# Mutations in a minibinder designed against bacteriohemerythrin

The target is bacteriohemerythrin from Hydrogenophaga.

Target sequence: MHPTHPHLPEGMRTGDERMDSTHDGFMDLMQTLRDTPPTERLPAYDALVRHTEAHFAQEEQWMAELGLPPQNCHAGQHANVLETLHEVGKRARQGDLGLIERMLDALDEWFALHVVAMDSALADALRAHAAAQSEAARARSSVLSTLP

Starting minibinder: DILEIYIYLMIGAHSPKGRKKLKEAIKKSKISREVKEILLEVIDEDFDPEPVINDLREILKALRKEAEYGEDMSDEEREDNIELIKRKLKRLRQ

Modelled complex:
Amino acid sequence: MHPTHPHLPEGMRTGDERMDSTHDGFMDLMQTLRDTPPTERLPAYDALVRHTEAHFAQEEQWMAELGLPPQNCHAGQHANVLETLHEVGKRARQGDLGLIERMLDALDEWFALHVVAMDSALADALRAHAAAQSEAARARSSVLSTLP
Amino acid sequence: DILEIYIYLMIGAHSPKGRKKLKEAIKKSKISREVKEILLEVIDEDFDPEPVINDLREILKALRKEAEYGEDMSDEEREDNIELIKRKLKRLRQ
């Protein structure tokens, strides 16, 4: 519960508390994996996979609310990461535990760029959408208040 | 290992550090010298995987299929798989 955001760099915050909280959780799980002996990483790896699945599903739900087609570039990166996460887990269970370290290295490079470029844009779009809906709702209320 | 190439190509190649690891993984792999040479030529300092990501995914799936199932594939399947790889590699060379 505390602290809720110890590892997310300030420059990677999107301003959306829901999104930033799940990004903090992702970074915490990445650190847990790096601190775990390689032969014991599978449970923490599975936790990272589950967190990532939920995180991407939430973001894709938000994309759908914005009217984006399901097959967009942002969702495409999510699909690539999930496919790779699942295959690495499968190979790690077969004894190739060194692949988890390789996945962590790649995720470090990917996550920072993905957040700054794509997640920040999504957060901006969500704020704009909410503002537009509030304006429309206020306009409808104003019309209704002028009726007899 | 083809999966290691897949990890860096599809996920990590967005940064210079990730691209360096990608080149290392390609060099260490057991894929053919011709395919290695083309991939290493395509991956330069300014390489951006996004415009070619679907082609790269298809190439990597075909390479995995060959590496994992090559002895179990029919001659026709192997020839189709090799032709797919060659066709996609031509697009990457520019």

All structures and outcomes described here are predictions from a structural model, and none has been verified by measurement.

## 1. D1K, Y8D

With D1K and Y8D, predicted binding goes down sharply, and the model cannot place the binder reliably. In the parent sequence, Asp1 only grazes target Arg91, while Tyr8 in helix 1 rests against target Ala106. Lysine could bring positive charge near that arginine, and aspartate replaces a broad ring with a charged group that favors helices poorly. Either could contribute. The starting sequence remains the parent.

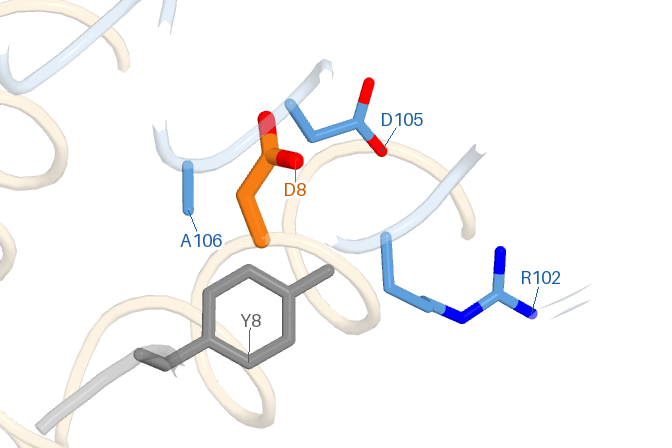
Y8D laid onto the parent pose near target Arg102, Asp105 and Ala106, with the old side chain gray, the new one orange and target residues blue. The close-ups each come from a single predicted structure, whose polar contacts are dashed; the text follows the consensus of the predictions, so the two can differ.

## 2. E4A, K17H, E50Y

Comparing E4A, K17H and E50Y with the parent sequence, the predicted advantage lies heavily with the parent. Originally, Glu4 forms a salt bridge with target Arg102, Lys17 in helix 2 lies against target Glu109, and the loop residue Glu50 hydrogen-bonds to target Gln77. Alanine cannot form that bridge, and histidine is mostly uncharged, but without a dependable pose the new contacts are unknown.

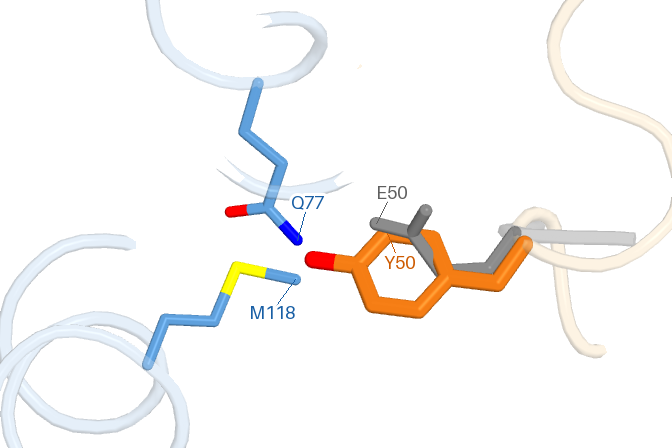
E50Y laid onto the parent pose near target Gln77 and Met118.

## 3. L3V, E50Q

The L3V, E50Q mutant is predicted to be strongly affinity-enhancing. In helix 1, the smaller Val3 keeps leucine's contact with target Arg91 and Leu99 but gives up Glu87 and Val88. Gln50 retains the hydrogen bond to target Gln77 and adds one to the backbone of target Cys73, plausibly because an amide can donate hydrogen bonds where a carboxylate only accepts them. Binder His14 also settles against target Gln77 and Trp110. The mutations cannot be credited separately, and both carry forward in the new parent sequence.

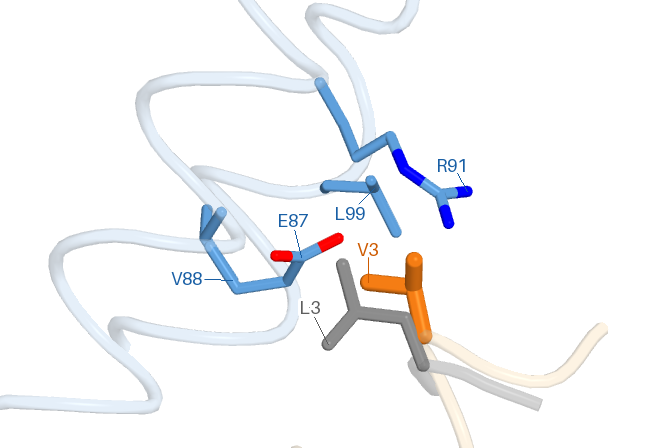
L3V with target Glu87, Val88, Arg91 and Leu99.

## 4. K17Y, Q50S

Predicted binding falls steeply with K17Y and Q50S. Tyr17 still lies against target Glu109, though without lysine's complementary charge. Ser50 appears too short to replace glutamine: it loses the hydrogen bonds to target Cys73 and Gln77 and only brushes the latter. Binder His14 also leaves target Trp110. The parent sequence is unchanged.

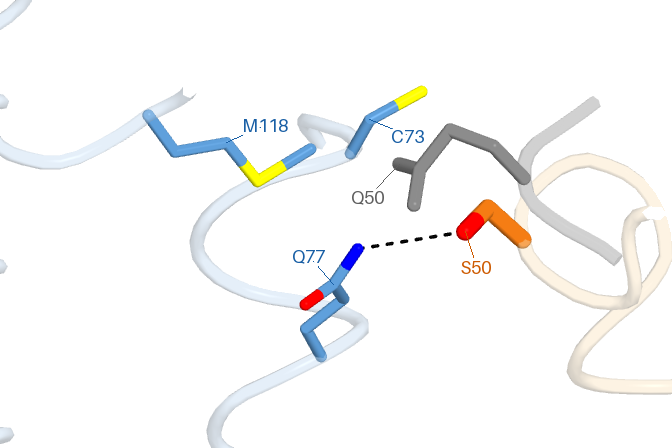
Q50S with target Cys73, Gln77 and Met118.

## 5. E4D, M10Y, N54Q

Set against E4D, M10Y and N54Q, the parent sequence has a large advantage in predicted binding. The shorter Asp4 keeps the salt bridge to target Arg102 but no longer packs against it. Tyr10, in helix 1, retains methionine's contact with target Asn80 and loses Glu83. In helix 4, Gln54 gives up asparagine's hydrogen bond to the backbone of target Gln71, suggesting that this bond depends on side-chain length.

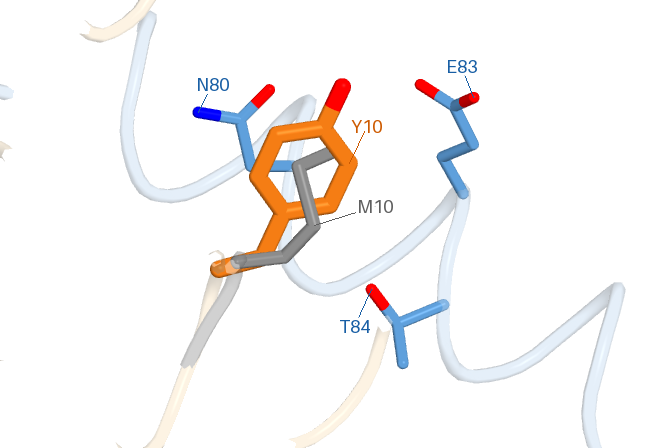
M10Y with target Asn80, Glu83 and Thr84.

## 6. E4Y, I11V

E4Y with I11V is classed as strongly affinity-reducing in the predictions. Tyr4 lies against target Arg102 but has no charge with which to form a salt bridge. Ile11, in helix 1, occupies a largely hydrophobic patch of target Val81, Thr84, Met103, Ala106, Leu107 and Trp110. Valine, a methylene group smaller, keeps all of this except Met103. Either the lost charge pair or the reduced packing could matter.

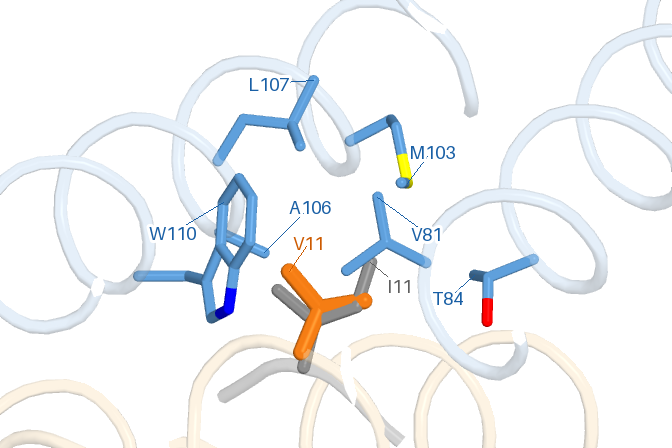
I11V with target Val81, Thr84, Met103, Ala106, Leu107 and Trp110.

## 7. V3L, I53P, K88L

With V3L, I53P and K88L, modelled binding drops substantially. Leu3 regains contact with target Glu87, and binder position 88 makes no lasting target contact as either residue. In the parent sequence, Ile53 of helix 4 packs against target Cys73, Gly76 and Gln77, and its backbone hydrogen-bonds to target Asn80. Pro53 keeps none of this and may also distort the helix, making it a likely contributor.

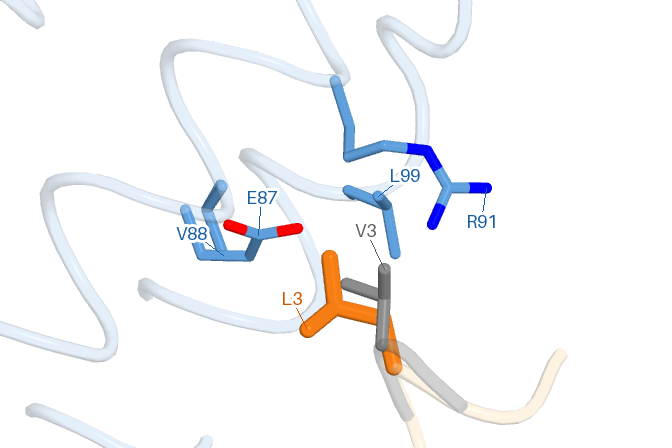
V3L with target Glu87, Val88, Arg91 and Leu99.

## 8. D1H, Y6L, N54T

Between the D1H, Y6L, N54T variant and the parent sequence, predicted binding strongly favors the parent. His1 trades a salt bridge with target Arg91 for a hydrogen bond to target Asp96, removing a like-charge pairing there. Tyr6, in helix 1, spans target Glu83, Thr84 and Glu87 and hydrogen-bonds to Glu83, whereas Leu6 reaches only Glu87. Thr54 loses the bond to the target Gln71 backbone. Both helices thus appear to lose support.

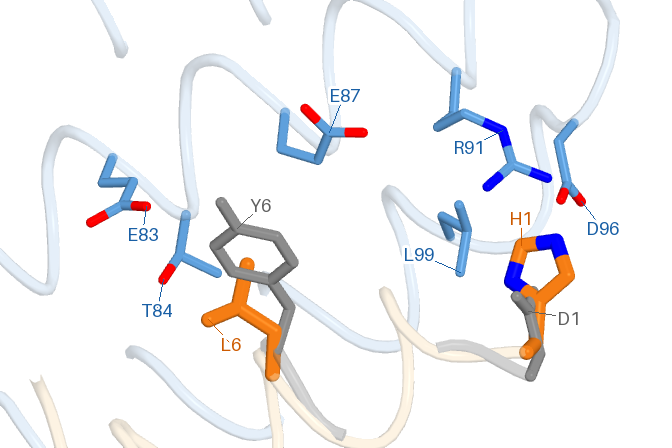
Y6L and D1H with target Glu83, Thr84, Glu87, Arg91, Asp96 and Leu99.

## 9. V3T, Y6N, M10Q

The V3T, Y6N, M10Q mutant is predicted to be markedly affinity-reducing. Each new side chain forms hydrogen bonds: Thr3 to target Glu87 and Arg91, Asn6 to target Glu87, and Gln10 to target Asn80. However, the packing of the Tyr6 ring disappears, and binder His14 leaves target Gln77 and Trp110. Polar groups must shed water to bind, so the new bonds may not repay the lost packing.

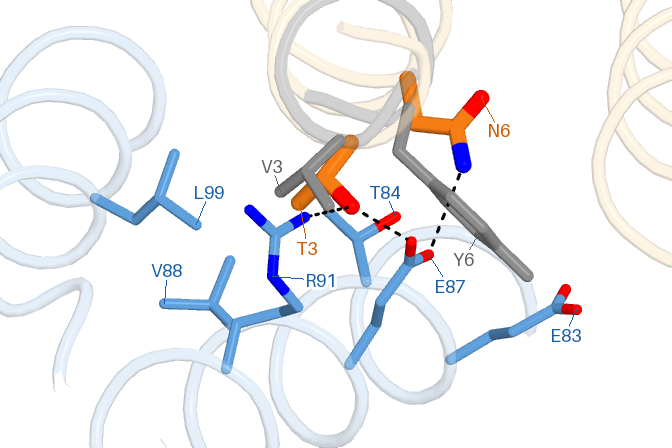
V3T and Y6N with target Glu83, Thr84, Glu87, Val88, Arg91 and Leu99.

## 10. E4D, Y6D, R64E

Computed binding goes down sharply with E4D, Y6D and R64E. Asp4 again keeps only the salt bridge to target Arg102. Asp6 merely grazes target Thr84, and puts negative charge where the ring lay against target Glu83 and Glu87. In helix 4, Glu64 exchanges arginine's salt bridge with target Glu87 for one with target Arg91. Added acids probably suit this glutamate-bearing surface poorly.

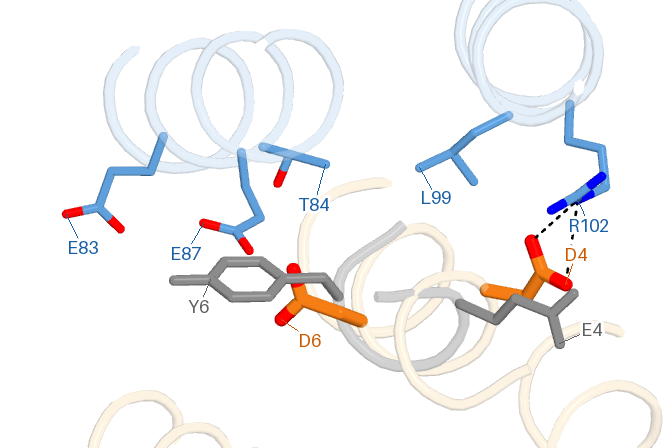
Y6D and E4D with target Glu83, Thr84, Glu87, Leu99 and Arg102.

## 11. Y8L, I53V, R57Q

Y8L, I53V and R57Q leave the parent sequence far ahead in predicted binding, and the variant has no reliable pose. Tyr8 has little target contact in this parent. Valine shortens the side chain lying on target Cys73, Gly76 and Gln77, while glutamine removes the reach and charge of Arg57, which hydrogen-bonds to target Asn80 and lies against Glu83. Weaker anchoring of helix 4 is one possible explanation.

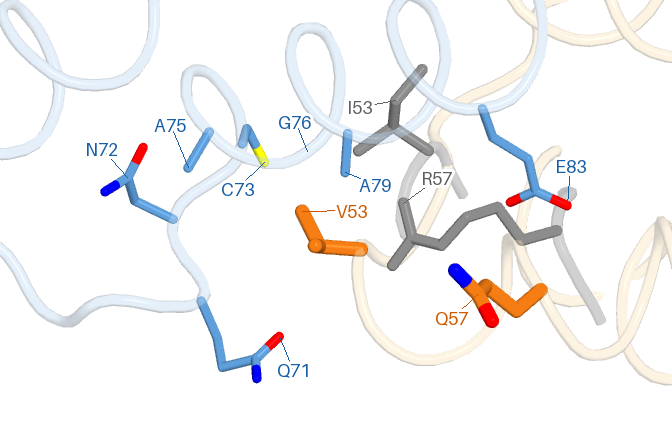
I53V and R57Q laid onto the parent pose near target Gln71, Asn72, Cys73, Ala75, Gly76, Ala79 and Glu83.

## 12. H14L, K17Y, I53E

The predictions class H14L, K17Y and I53E together as strongly affinity-reducing. Leu14, in helix 1, contacts target Leu113 in place of Gln77 and Trp110. Tyr17 stays on target Glu109 and adds a hydrogen bond to target Asp105. Glu53 keeps only target Gly76 among isoleucine's partners, and binder Gln50 loses its bond to the target Cys73 backbone. A carboxylate seems a poor substitute for nonpolar packing here.

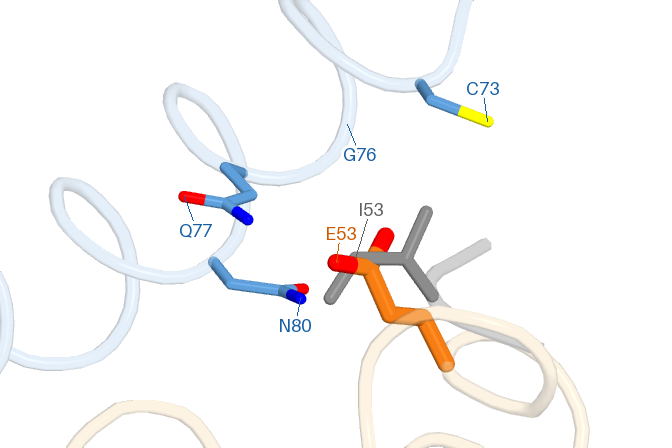
I53E with target Cys73, Gly76, Gln77 and Asn80.

## 13. I11V, N54K

Predicted binding goes down with I11V and N54K. Val11 again loses target Met103 while keeping the rest of its patch. Lys54 finds no stable partner in place of the target Gln71 backbone, and neighboring binder Ile53 leaves target Cys73. The decline is milder than when I11V accompanies E4Y, which suggests that the partner mutation matters. The parent sequence stays the same.

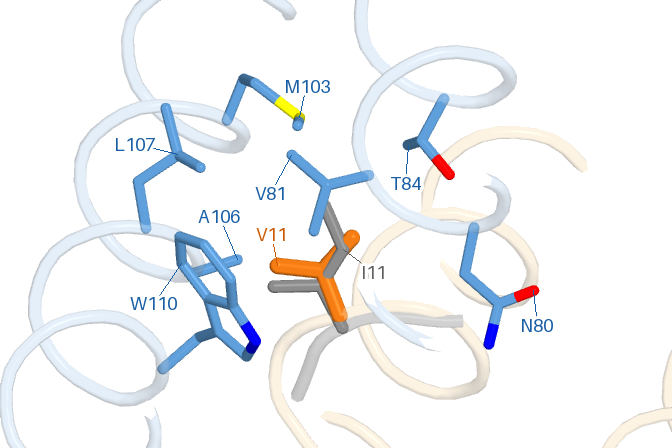
I11V with target Asn80, Val81, Thr84, Met103, Ala106, Leu107 and Trp110.

## 14. M10L, I11V, Q50N

Comparing M10L, I11V and Q50N with the parent sequence, the advantage in predicted binding goes to the variant. Leu10 keeps target Asn80 but loses Glu83, and Val11 once more loses target Met103. Asn50 retains the hydrogen bond to target Gln77 and packs against target Cys73 instead of bonding to its backbone. Binder Ile7 gains contact with target Arg102, while binder Tyr6 loses its hydrogen bond to target Glu83 and its contact with Thr84.

These contacts do not readily explain the gain, though they show that Val11 can be accommodated. All three mutations carry forward in the new parent sequence.

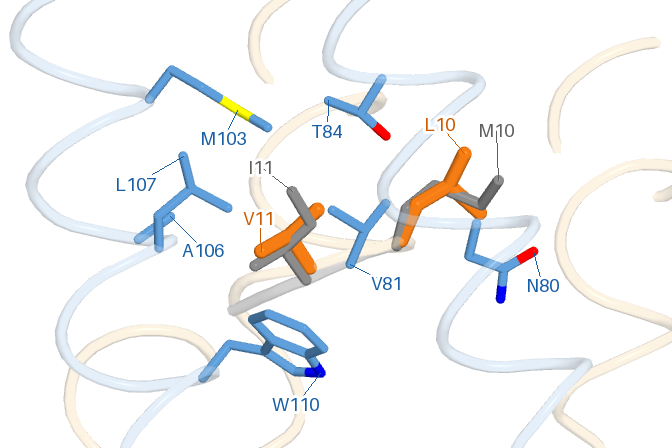
I11V and M10L with target Asn80, Val81, Thr84, Met103, Ala106, Leu107 and Trp110.

## 15. H14Y, I53Y

The H14Y, I53Y mutant is predicted to reduce affinity greatly. Tyr14 hydrogen-bonds to target Gln77 and reaches Leu113, but loses histidine's contact with target Trp110. Tyr53 makes no lasting target contact, and binder Asn54 loses its bond to target Gln71. The ring may be too bulky to lie where isoleucine sits against the target helix.

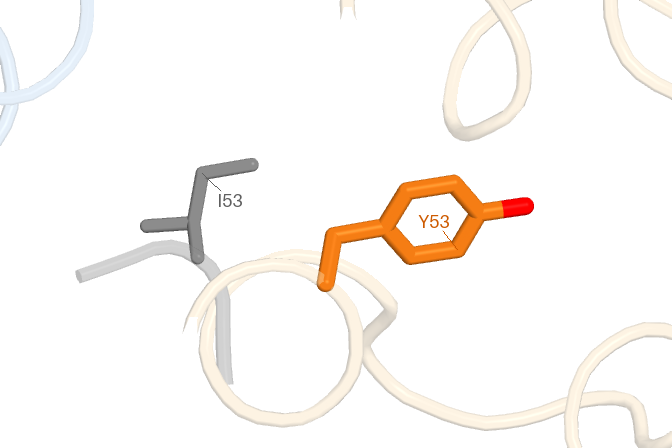
I53Y, with the parent binder laid onto the new pose and no target residue near enough to draw.

## 16. L56I, R64L

With L56I and R64L, expected binding falls steeply. Position 56, in helix 4, is peripheral: leucine just brushes target Asn80, and isoleucine has no steady partner. Leu64 removes arginine's positive charge from near target Lys90 and Arg91, but also forfeits the salt bridge to target Glu87. That bridge may outweigh the repulsion, although binder Glu4 and His14 lose interactions too.

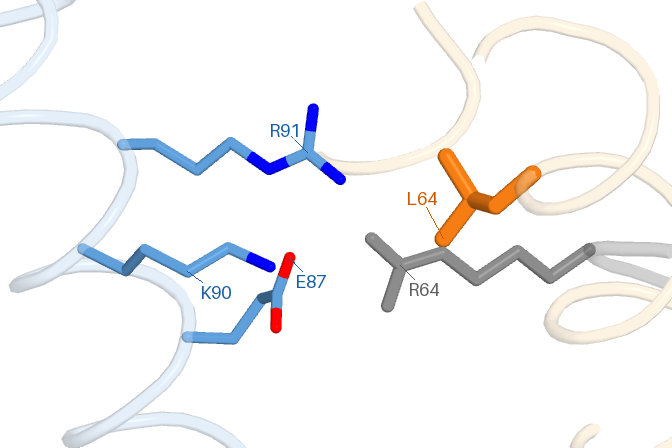
R64L with target Glu87, Lys90 and Arg91.

## 17. H14Y, K17R, I53Y

Against H14Y, K17R and I53Y, the parent sequence holds a wide predicted advantage. Here Tyr14 packs against target Gln77, Trp110 and Leu113, and Arg17 preserves lysine's salt bridge to target Glu109. Tyr53 touches target Gly76 and Asn80 but loses Cys73, Gln77 and the backbone hydrogen bond. Binder Asn50 and Asn54 also lose target Cys73 and Gln71, respectively, again suggesting that the ring unsettles this region.

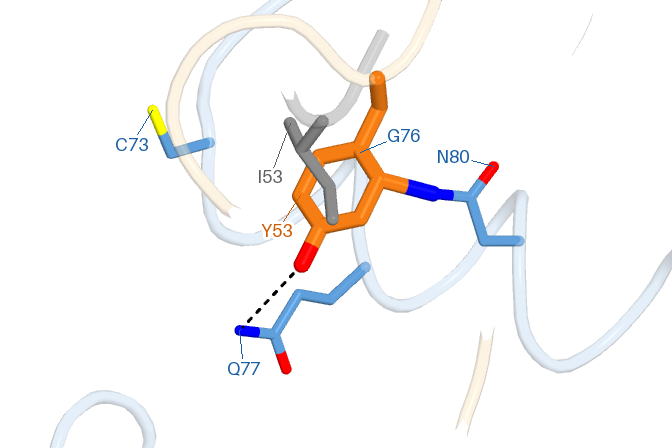
I53Y with target Cys73, Gly76, Gln77 and Asn80.

## 18. K61R, R64L

K61R with R64L is computed to be strongly affinity-reducing. In helix 4, Arg61 gains a salt bridge to target Glu83, where lysine has no steady contact. Leu64 rests against target Glu87 but cannot pair with its charge, and binder Lys17 loses its bridge to target Glu109. The new charge pair apparently does not compensate, and the parent sequence is retained.

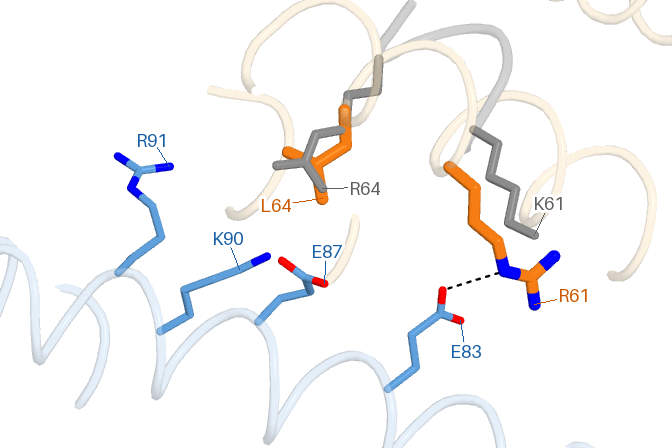
R64L and K61R with target Glu83, Glu87, Lys90 and Arg91.

## Final design

Design 14 is the best overall, with a confidently modelled interface and much better predicted binding than the start. It differs from the starting sequence by L3V, M10L, I11V and E50N.

Final sequence: DIVEIYIYLLVGAHSPKGRKKLKEAIKKSKISREVKEILLEVIDEDFDPNPVINDLREILKALRKEAEYGEDMSDEEREDNIELIKRKLKRLRQ

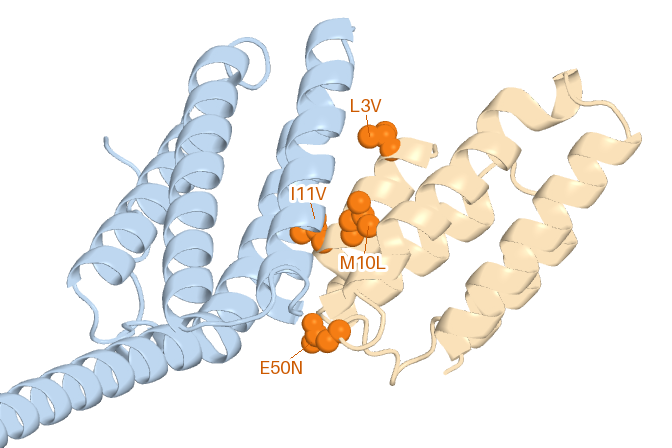
The final complex, with the target pale blue, the binder pale orange and side chains that differ from the start shown as orange spheres.

## What the predictions favor

Every design combines mutations, so preferences at single positions are inferences. Along binder helix 1, the predictions favor compact aliphatic side chains: Val3 against target Arg91 and Leu99, Ile7 (never varied) against target Thr84, Val88, Arg102 and Met103, Leu10 against target Asn80, and Val11 in the patch around target Trp110. Rings flank these, with Tyr6 across target Glu83 and Glu87, and His14 against target Gln77 and Trp110.

Around helix 4, they favor a neutral amide at binder position 50 that reaches target Cys73 and Gln77, with Ile53 lying against target Gly76 and its neighbors. Asn54 bonds to the target Gln71 backbone, and Arg57 to target Asn80 and Glu83. Elsewhere, binder Glu4, Lys17 and Arg64 complement the charges of target Arg102, Glu109 and Glu87, respectively.

The predictions argue against replacing binder Ile53 with proline, a charged residue or a ring, removing the Tyr6 ring, and shortening position 50 to serine. Designs that replace Glu4, Tyr8, His14, Asn54 or Arg64 also all fare worse. On this target, new hydrogen bonds and salt bridges are not predicted to help when they come at the cost of established packing or charge pairs.